# Reading a nanobody interface on ChrR

One arginine on a strand of the bacterial transcription negative regulator ChrR faces both kinds of charge: the starting nanobody pairs a glutamate with it and places an arginine of its own close by.

The ChrR target sequence is: MMQPIVLRDLKAMAADSELAWEPFRSGIDIFRLYPAEPNEAAAALLRYQPGASVPYHRHTGFEHILVLSGSQTDDNGTYTAGTLVVNPPGTRHTVKSLDGCIVLAIWAKPVQIEE

The starting nanobody is: QVQLVETGGGLVQPGGSLRLSCTASGFTFYKYDMNWVRQAPGKGLEWLSGISNDGFELYYADSVKGRFTISRDNAKNTLYLQMNSLQPDDTAVYFCAKNADPNSRSFRDLRAFDYWGQGTQVTVSS

In silico complex, binder last:
């Protein structure tokens, strides 16, 4: 049974040069808050390099994106630090970060890439 | 030695369901994207679906979208394909296949797959 995980000062933690980022996609690194289980919820920090993007995709469950630093743009606007974006199931978008960003992402379900 | 072993095939009536499993060994399963491919009698290989190493990006061919669901269990080194609403045209040998490069995101291109299972037969017939 997993114990509670407490991550204090998440913005400062995400800025730590010693954080063990792993590749996620071209131009995007990931730090998972807990081990990924495909049939369960997931939560991670994502670090976008300037110009990085995620292709057009459909959310199969709720996705929560809290911008911790920088900014992130989708089809509906540009979001700066402190903004929480909630993407309900069935919604679709392309996401990019012109100048780079770090976000907290919480997914209820995987995304389906619609290229 | 890398091995991929498919199970769960069999005979099913039209409209039925089957769940295929692919058990992996000999490599670090959670680092690699994985795929399902099938070969119908007298036909070439058809890529069906892919899943990212972490399980959070899913890819489907139009022929199976909405009917088939890919998933993986990295703790058990197992890839799954849930097949619903099966029709006679789904009759084929089904293979799992491993992307050659870690975290490659090279789906649909069969040349990007370095190891394949021996396949499991699925037959959809009355």
């Amino acid at each position: 049974m997993m114990q509670p995980i407490v991550l204090r000062d998440l913005k400062a933690m995400a800025a730590d040069s010693e954080l063990a980022w792993e590749p996620f996609r071209s131009g995007i690194d990931i730090f998972r808050l807990y081990p990924a289980e495909p049939n369960e919820a997931a939560a991670a920090l994502l670090r976008y390099q300037p110009g990085a993007s995620v292709p057009y995709h459909r959310h199969t469950g709720f996705e929560h994106i809290l911008v911790l630093s920088g900014s992130q743009t989708d089809d509906n606007g540009t979001y700066t630090a402190g903004t929480l974006v909630v993407n309900p199931p069935g919604t679709r978008h392309t996401v990019k970060s012109l100048d780079g960003c770090i976000v907290l992402a919480i997914w209820a379900k995987p995304v389906q890439i619609e290229e | 030695q890398v091995q991929l072993v498919e199970t769960g095939g069999g005979l099913v009536q039209p409209g039925g369901s089957l769940r295929l499993s692919c058990t992996a060994s000999g490599f670090t399963f959670y680092k690699y994207d994985m795929n399902w491919v099938r070969q119908a009698p007298g036909k070439g290989l058809e890529w069906l679906s892919g899943i990212s190493n972490d399980g959070f990006e899913l890819y489907y061919a139009d022929s199976v979208k909405g009917r088939f669901t890919i998933s993986r269990d990295n703790a058990k080194n197992t890839l799954y394909l849930q097949m619903n609403s099966l029709q006679p045209d789904d009759t084929a040998v089904y293979f799992c296949a491993k992307n050659a490069d870690p975290n490659s995101r090279s789906f649909r291109d069969l040349r990007a797959f370095d190891y394949w299972g021996q396949g499991t037969q699925v037959t959809v017939s009355s």

All structures and binding outcomes here are computed predictions, not measurements. Residues are numbered sequentially along each chain, without an antibody numbering scheme.

At the start, the binder's CDR2 runs alongside a target strand, with binder F56 and L58 making backbone hydrogen bonds to target V111, and L58 also to target I113. Every substitution is in the binder, and each mutant is compared with its parent, the best design so far.

## CDR1 and CDR3

Problem: Binder D33, in CDR1, has no steady contact with ChrR. Is D33S predicted to bind more tightly than the parent?

Solution: Yes, more tightly in the model, and it is kept. S33 makes no steady contact either, but binder R105 now packs against target R25, suggesting an indirect effect.

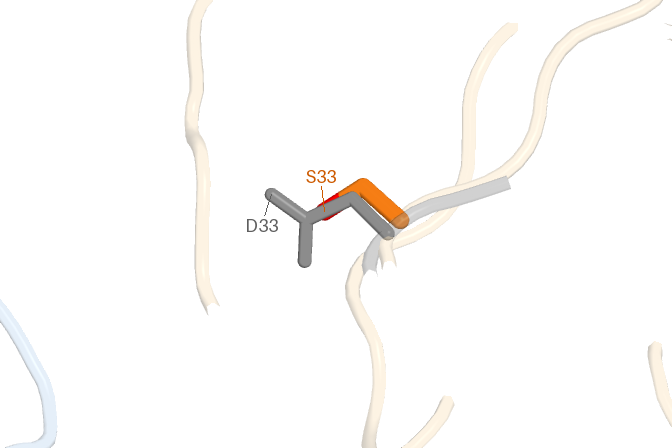
D33S is shown with the old side chain gray and the new one orange; target residues, blue in these close-ups, are too distant to appear. Throughout, dashed lines are the polar contacts of just the one model drawn; the description keeps to bonds found in a majority of the models.

Problem: Binder S106, in CDR3, also lacks a steady target partner. Would you expect S106R to hold ChrR more firmly?

Solution: Yes, the predicted hold is firmer, and this mutant becomes the parent. R106 finds no steady partner, while binder F56 trades packing against target P110 for target W107. The contacts do not explain how.

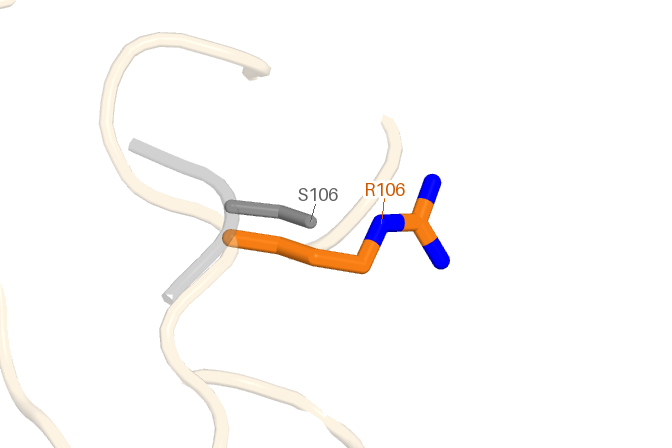
S106R is shown, with no target residue near enough to draw.

## CDR2 and its flanks

Problem: Binder Y59 hydrogen-bonds to target R25 and rests against target I113. Is Y59F going to bind worse in the model?

Solution: Yes, far worse, with no reliable pose predicted. Phenylalanine lacks only the hydroxyl, so that polar group probably matters here.

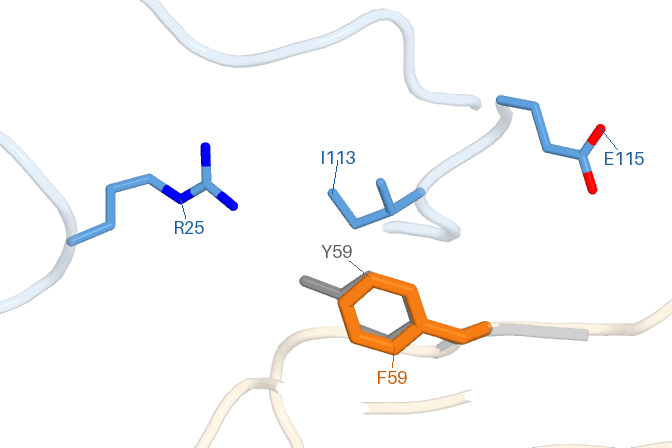
Y59F is shown with target R25, I113 and E115.

Problem: Neither binder S52 nor N53 touches ChrR consistently. Is S52T+N53S predicted to bind more tightly than the parent?

Solution: Yes, modelled binding is tighter, and both substitutions carry forward. Neither new residue makes steady contact, but binder R72 gains a backbone hydrogen bond to target N39. The loop may settle differently, though neither substitution can be credited alone.

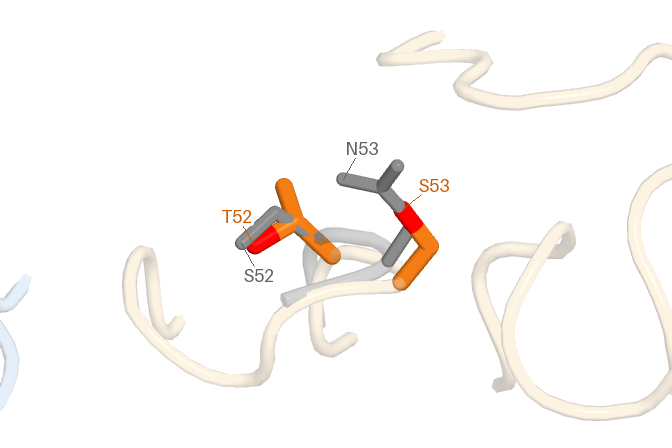
S52T+N53S is shown, with no target residue within drawing range.

## CDR3 beside target R25

Problem: Binder R105 hydrogen-bonds to the backbone of target F24 and lies against target R25 despite their like charges. Do you think R105F holds ChrR more firmly?

Solution: No, the predicted hold is far weaker, and no dependable pose emerges. An aromatic ring could stack on arginine, but cannot donate the hydrogen bond, which may be the important loss.

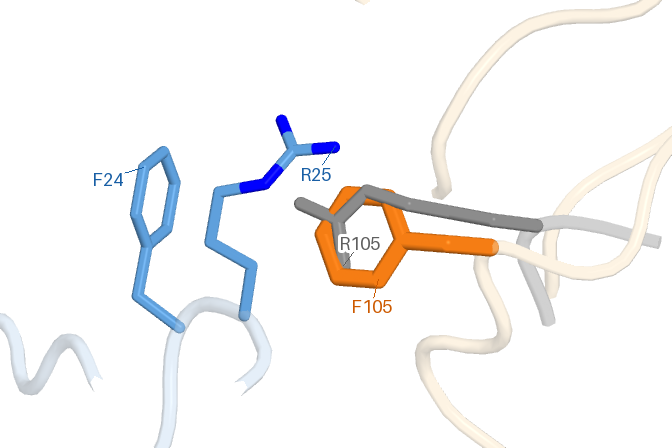
R105F is shown with target F24 and R25.

Problem: R105E reverses the charge of that same binder arginine beside target F24 and R25. Is it expected to bind worse?

Solution: Yes, far worse, and the model cannot place it confidently. Glutamate might attract target R25, but like phenylalanine it offers no side-chain donor. Arginine's hydrogen bond and packing seem to outweigh its repulsion.

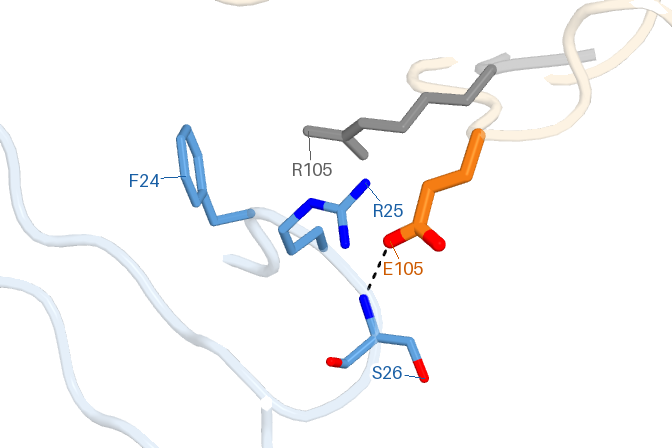
R105E is shown with target F24, R25 and S26.

## CDR2 along the target strand

Problem: Binder F56 sits against target A42 and W107, its backbone bonded to target V111. Does F56W bind more tightly than the parent in the prediction?

Solution: No, it is predicted to bind less tightly. W56 keeps those contacts and adds target E40, A41, A108, K109 and P110. Touching more residues need not mean fitting better, and the larger ring may crowd the site.

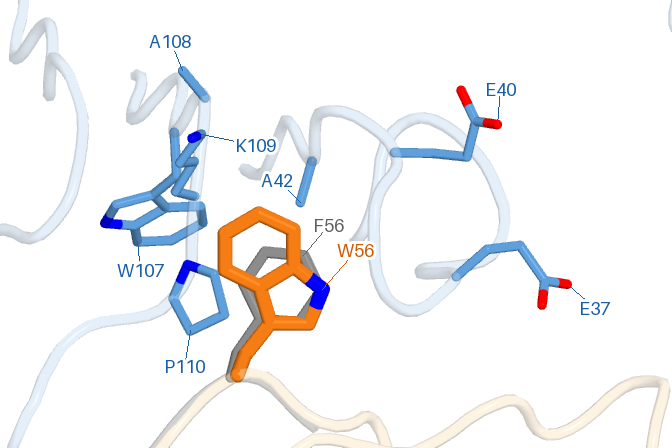
F56W is shown with target residues including E40, A42, W107 and P110.

Problem: Binder G55 only grazes target P38 and P110. What is your view on whether G55E leaves ChrR more firmly bound?

Solution: No, far less firmly by prediction, with no trustworthy pose. The loop may need glycine's backbone freedom or lack room for a side chain.

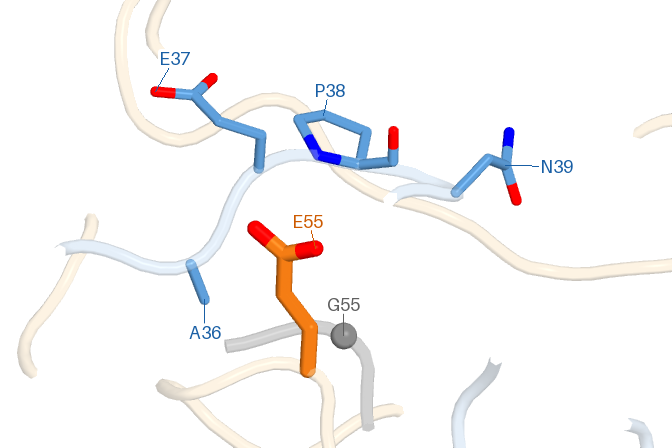
G55E is shown with target A36, E37, P38 and N39.

Problem: Binder F56 packs against target A42 and W107, while binder E57 forms a salt bridge with target R25 and touches target I113. Will F56Y+E57Y be predicted to bind worse?

Solution: Yes, far worse, and the model finds no convincing pose. Losing the salt bridge or adding a hydroxyl to a snug site could be responsible, but the pair cannot separate these causes.

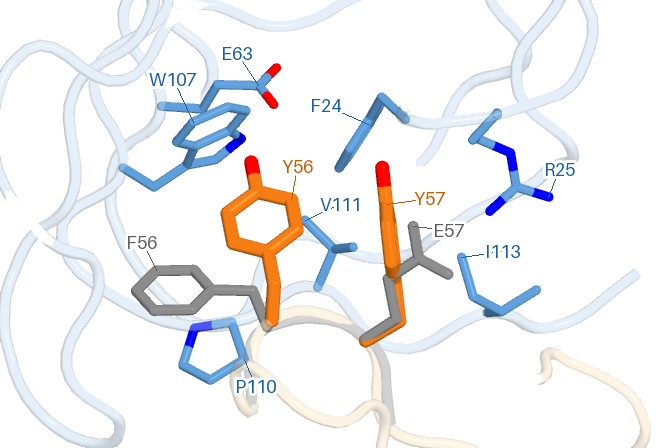
F56Y+E57Y is laid onto the parent's pose, with target residues including R25, W107 and I113.

Problem: F56S+E57D removes the ring beside target A42 and W107 and shortens the acid paired with target R25. Is tighter binding predicted?

Solution: No, computed binding is far weaker, and the pose is uncertain. Serine probably leaves a gap, and aspartate may fall short of target R25 despite keeping the charge. Either or both could matter.

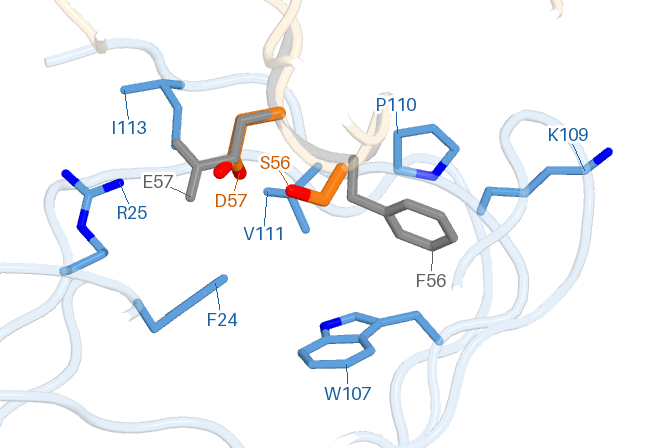
F56S+E57D is laid onto the parent's pose, with target residues including R25, W107 and V111.

Problem: In the current parent, binder Y59's steady contact is with target I113. Would you expect a firmer hold from Y59A?

Solution: No, the predicted hold is far less firm, with no reliable placement. Alanine discards both ring and hydroxyl and is probably too short to cover target I113.

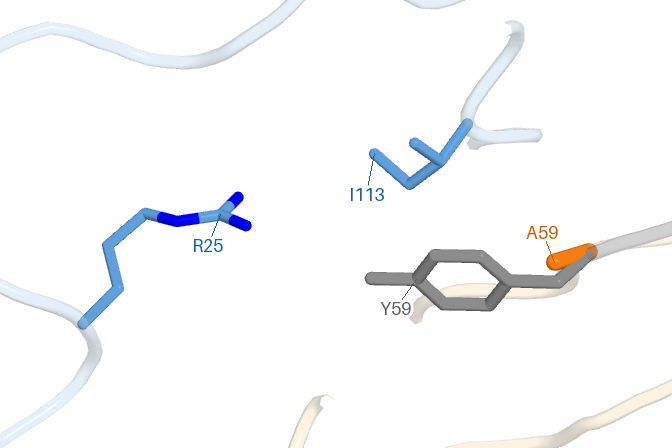
Y59A is shown with target R25 and I113.

Problem: G55I puts a branched hydrophobic side chain where glycine brushes target P38 and P110. Is modelled binding going to be worse?

Solution: Yes, it is worse in the model. I55 makes no steady contact, binder F56 gains target A36, and binder R72 loses its hydrogen bond to target N39. Since charged and hydrophobic replacements both suffer, glycine's small size or flexibility probably matters.

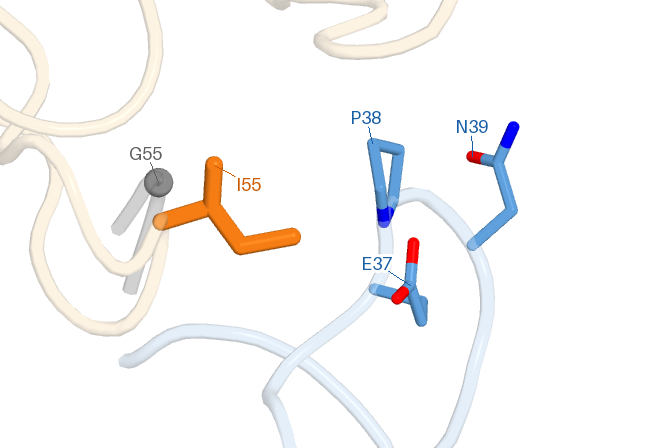
G55I is shown with target E37, P38 and N39.

Problem: F56I replaces the ring against target A42 and W107 with a smaller hydrophobic group. Is this mutant predicted to bind more tightly?

Solution: No, far less tightly in the model. I56 retains packing with target W107 and the backbone bond to target V111, but loses target A42. Hydrophobicity alone appears insufficient without phenylalanine's reach and flat shape.

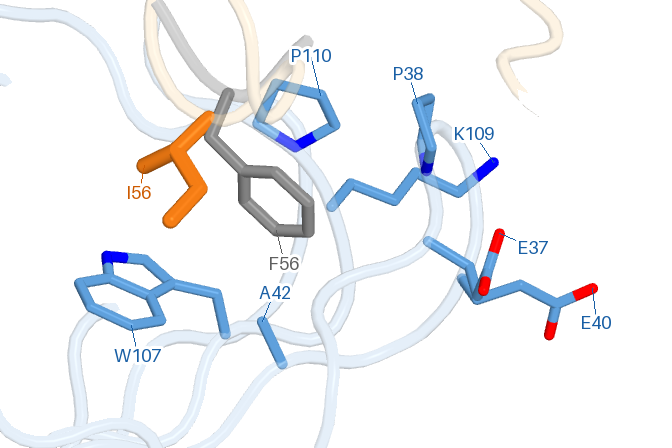
F56I is shown with target residues including A42, W107 and P110.

## CDR2 from target R32 to I113

Problem: Binder D54 forms a salt bridge with target R32. In your judgment, does D54Y leave ChrR more firmly bound?

Solution: No, predicted binding is far less firm, with no credible pose. Tyrosine removes the negative charge and adds bulk, both plausible costs beside target R32.

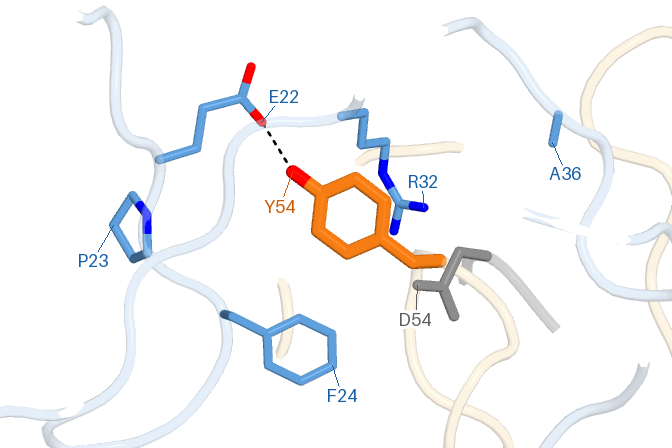
D54Y is shown with target E22, P23, F24, R32 and A36.

Problem: Binder D54 and E57 pair with target R32 and R25, respectively, and E57 also touches target I113. Is D54V+E57T expected to bind worse?

Solution: Yes, far worse, and the modelled placement is unreliable. Neither replacement can form a salt bridge, which is a likely cause, though each one's share is unknown.

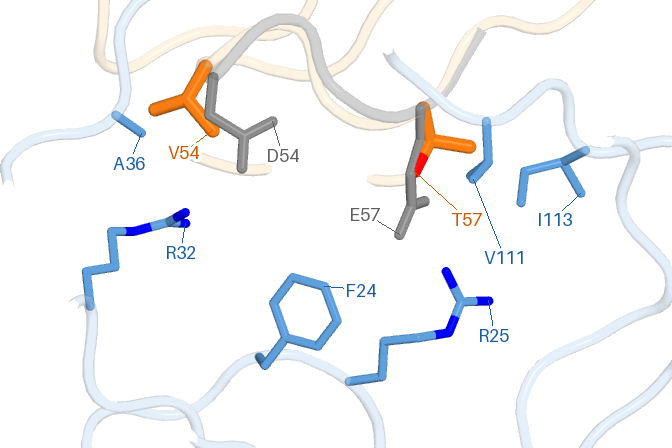
D54V+E57T is laid onto the parent's pose, with target residues including R25, R32 and I113.

Problem: Y59V offers a compact hydrophobic side chain where tyrosine leans on target I113. Does the model have it binding more tightly?

Solution: No, far less tightly by prediction, although V59 still touches target I113. Together with the phenylalanine and alanine results, this suggests that the whole tyrosine matters, hydroxyl included, even though this parent shows no steady hydrogen bond from it.

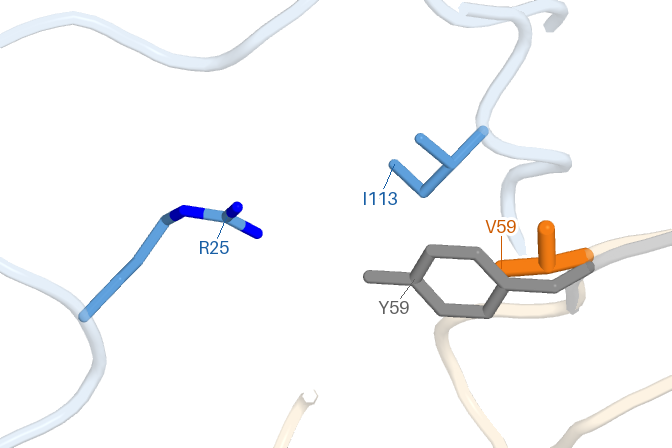
Y59V is shown with target R25 and I113.

Problem: Binder F56 contacts target A42 and W107 and pairs with the backbone of target V111. Would you anticipate a firmer hold from F56P?

Solution: No, the computed hold is far weaker. P56 keeps a backbone bond to target V111 but packs against target F24 instead, and binder R72 loses its bond to target N39. Proline probably underfills the site and constrains the loop.

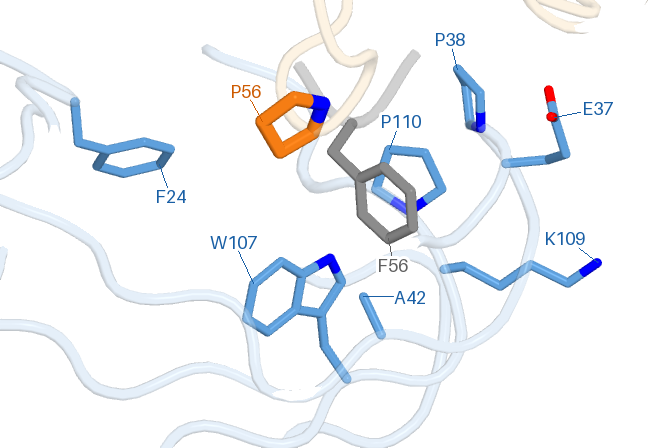
F56P is shown with target residues including F24, A42 and W107.

Problem: D54H puts an imidazole ring in place of the carboxylate paired with target R32. Is it going to bind worse in the prediction?

Solution: Yes, predicted binding is far worse. H54 lies against target F24, and the salt bridge is gone. Binder F56 now touches target R32, binder D73 nears the like-charged target E37, and binder R72 loses its bond to target N39. As with tyrosine and valine, the missing negative charge is a likely cause.

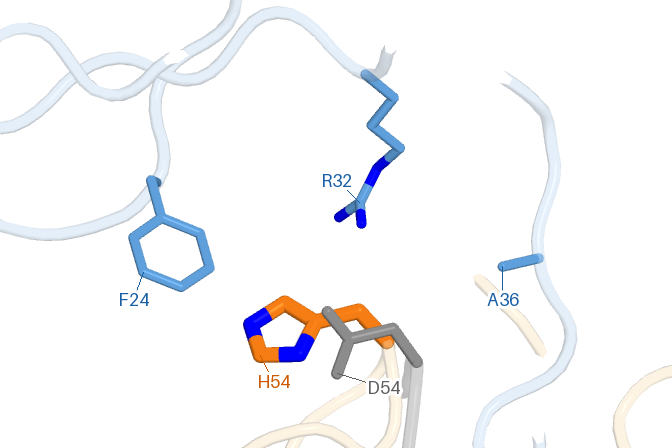
D54H is shown with target F24, R32 and A36.

## The whole interface

The best design overall is D33S+S52T+N53S+S106R: QVQLVETGGGLVQPGGSLRLSCTASGFTFYKYSMNWVRQAPGKGLEWLSGITSDGFELYYADSVKGRFTISRDNAKNTLYLQMNSLQPDDTAVYFCAKNADPNSRRFRDLRAFDYWGQGTQVTVSS

It is predicted to bind far better than the start, with moderate confidence in its interface. None of its substituted residues touches ChrR steadily, so the gains probably come from how they position other residues.

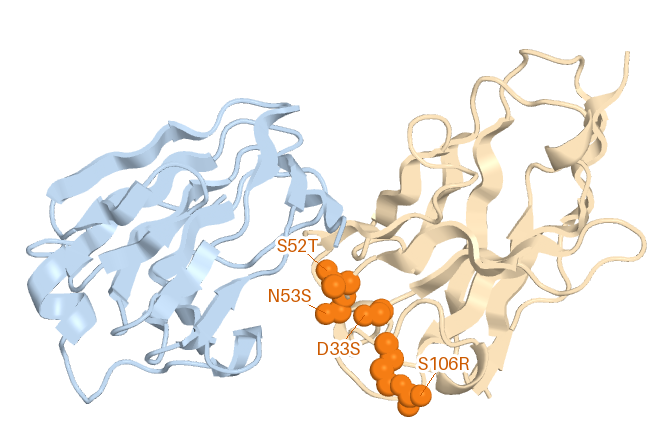
The final complex is shown with the target pale blue, the binder pale orange and the side chains that differ from the start as orange spheres.

The predictions favor an interface carried by CDR2, with the backbones of binder F56 and L58 paired to the target strand at V111 and I113. Binder position 56 is best served by phenylalanine against target A42 and W107, position 55 by glycine, and position 59 by tyrosine against target I113. Acids at binder 54 and 57 suit target R32 and R25, although E57 is tested only in double mutants.

Around this core, the predictions favor arginine at binder 105, donating a hydrogen bond to the backbone of target F24. The framework adds untested contacts: binder Y60 meets target Q112, binder R72 and N74 meet target P38, and R72 bonds to target N39.

The changes to avoid, by these predictions, are neutralizing the acids, resizing the ring at binder 56, adding a side chain at 55, trimming the tyrosine at 59, and replacing R105 merely because a like charge is nearby.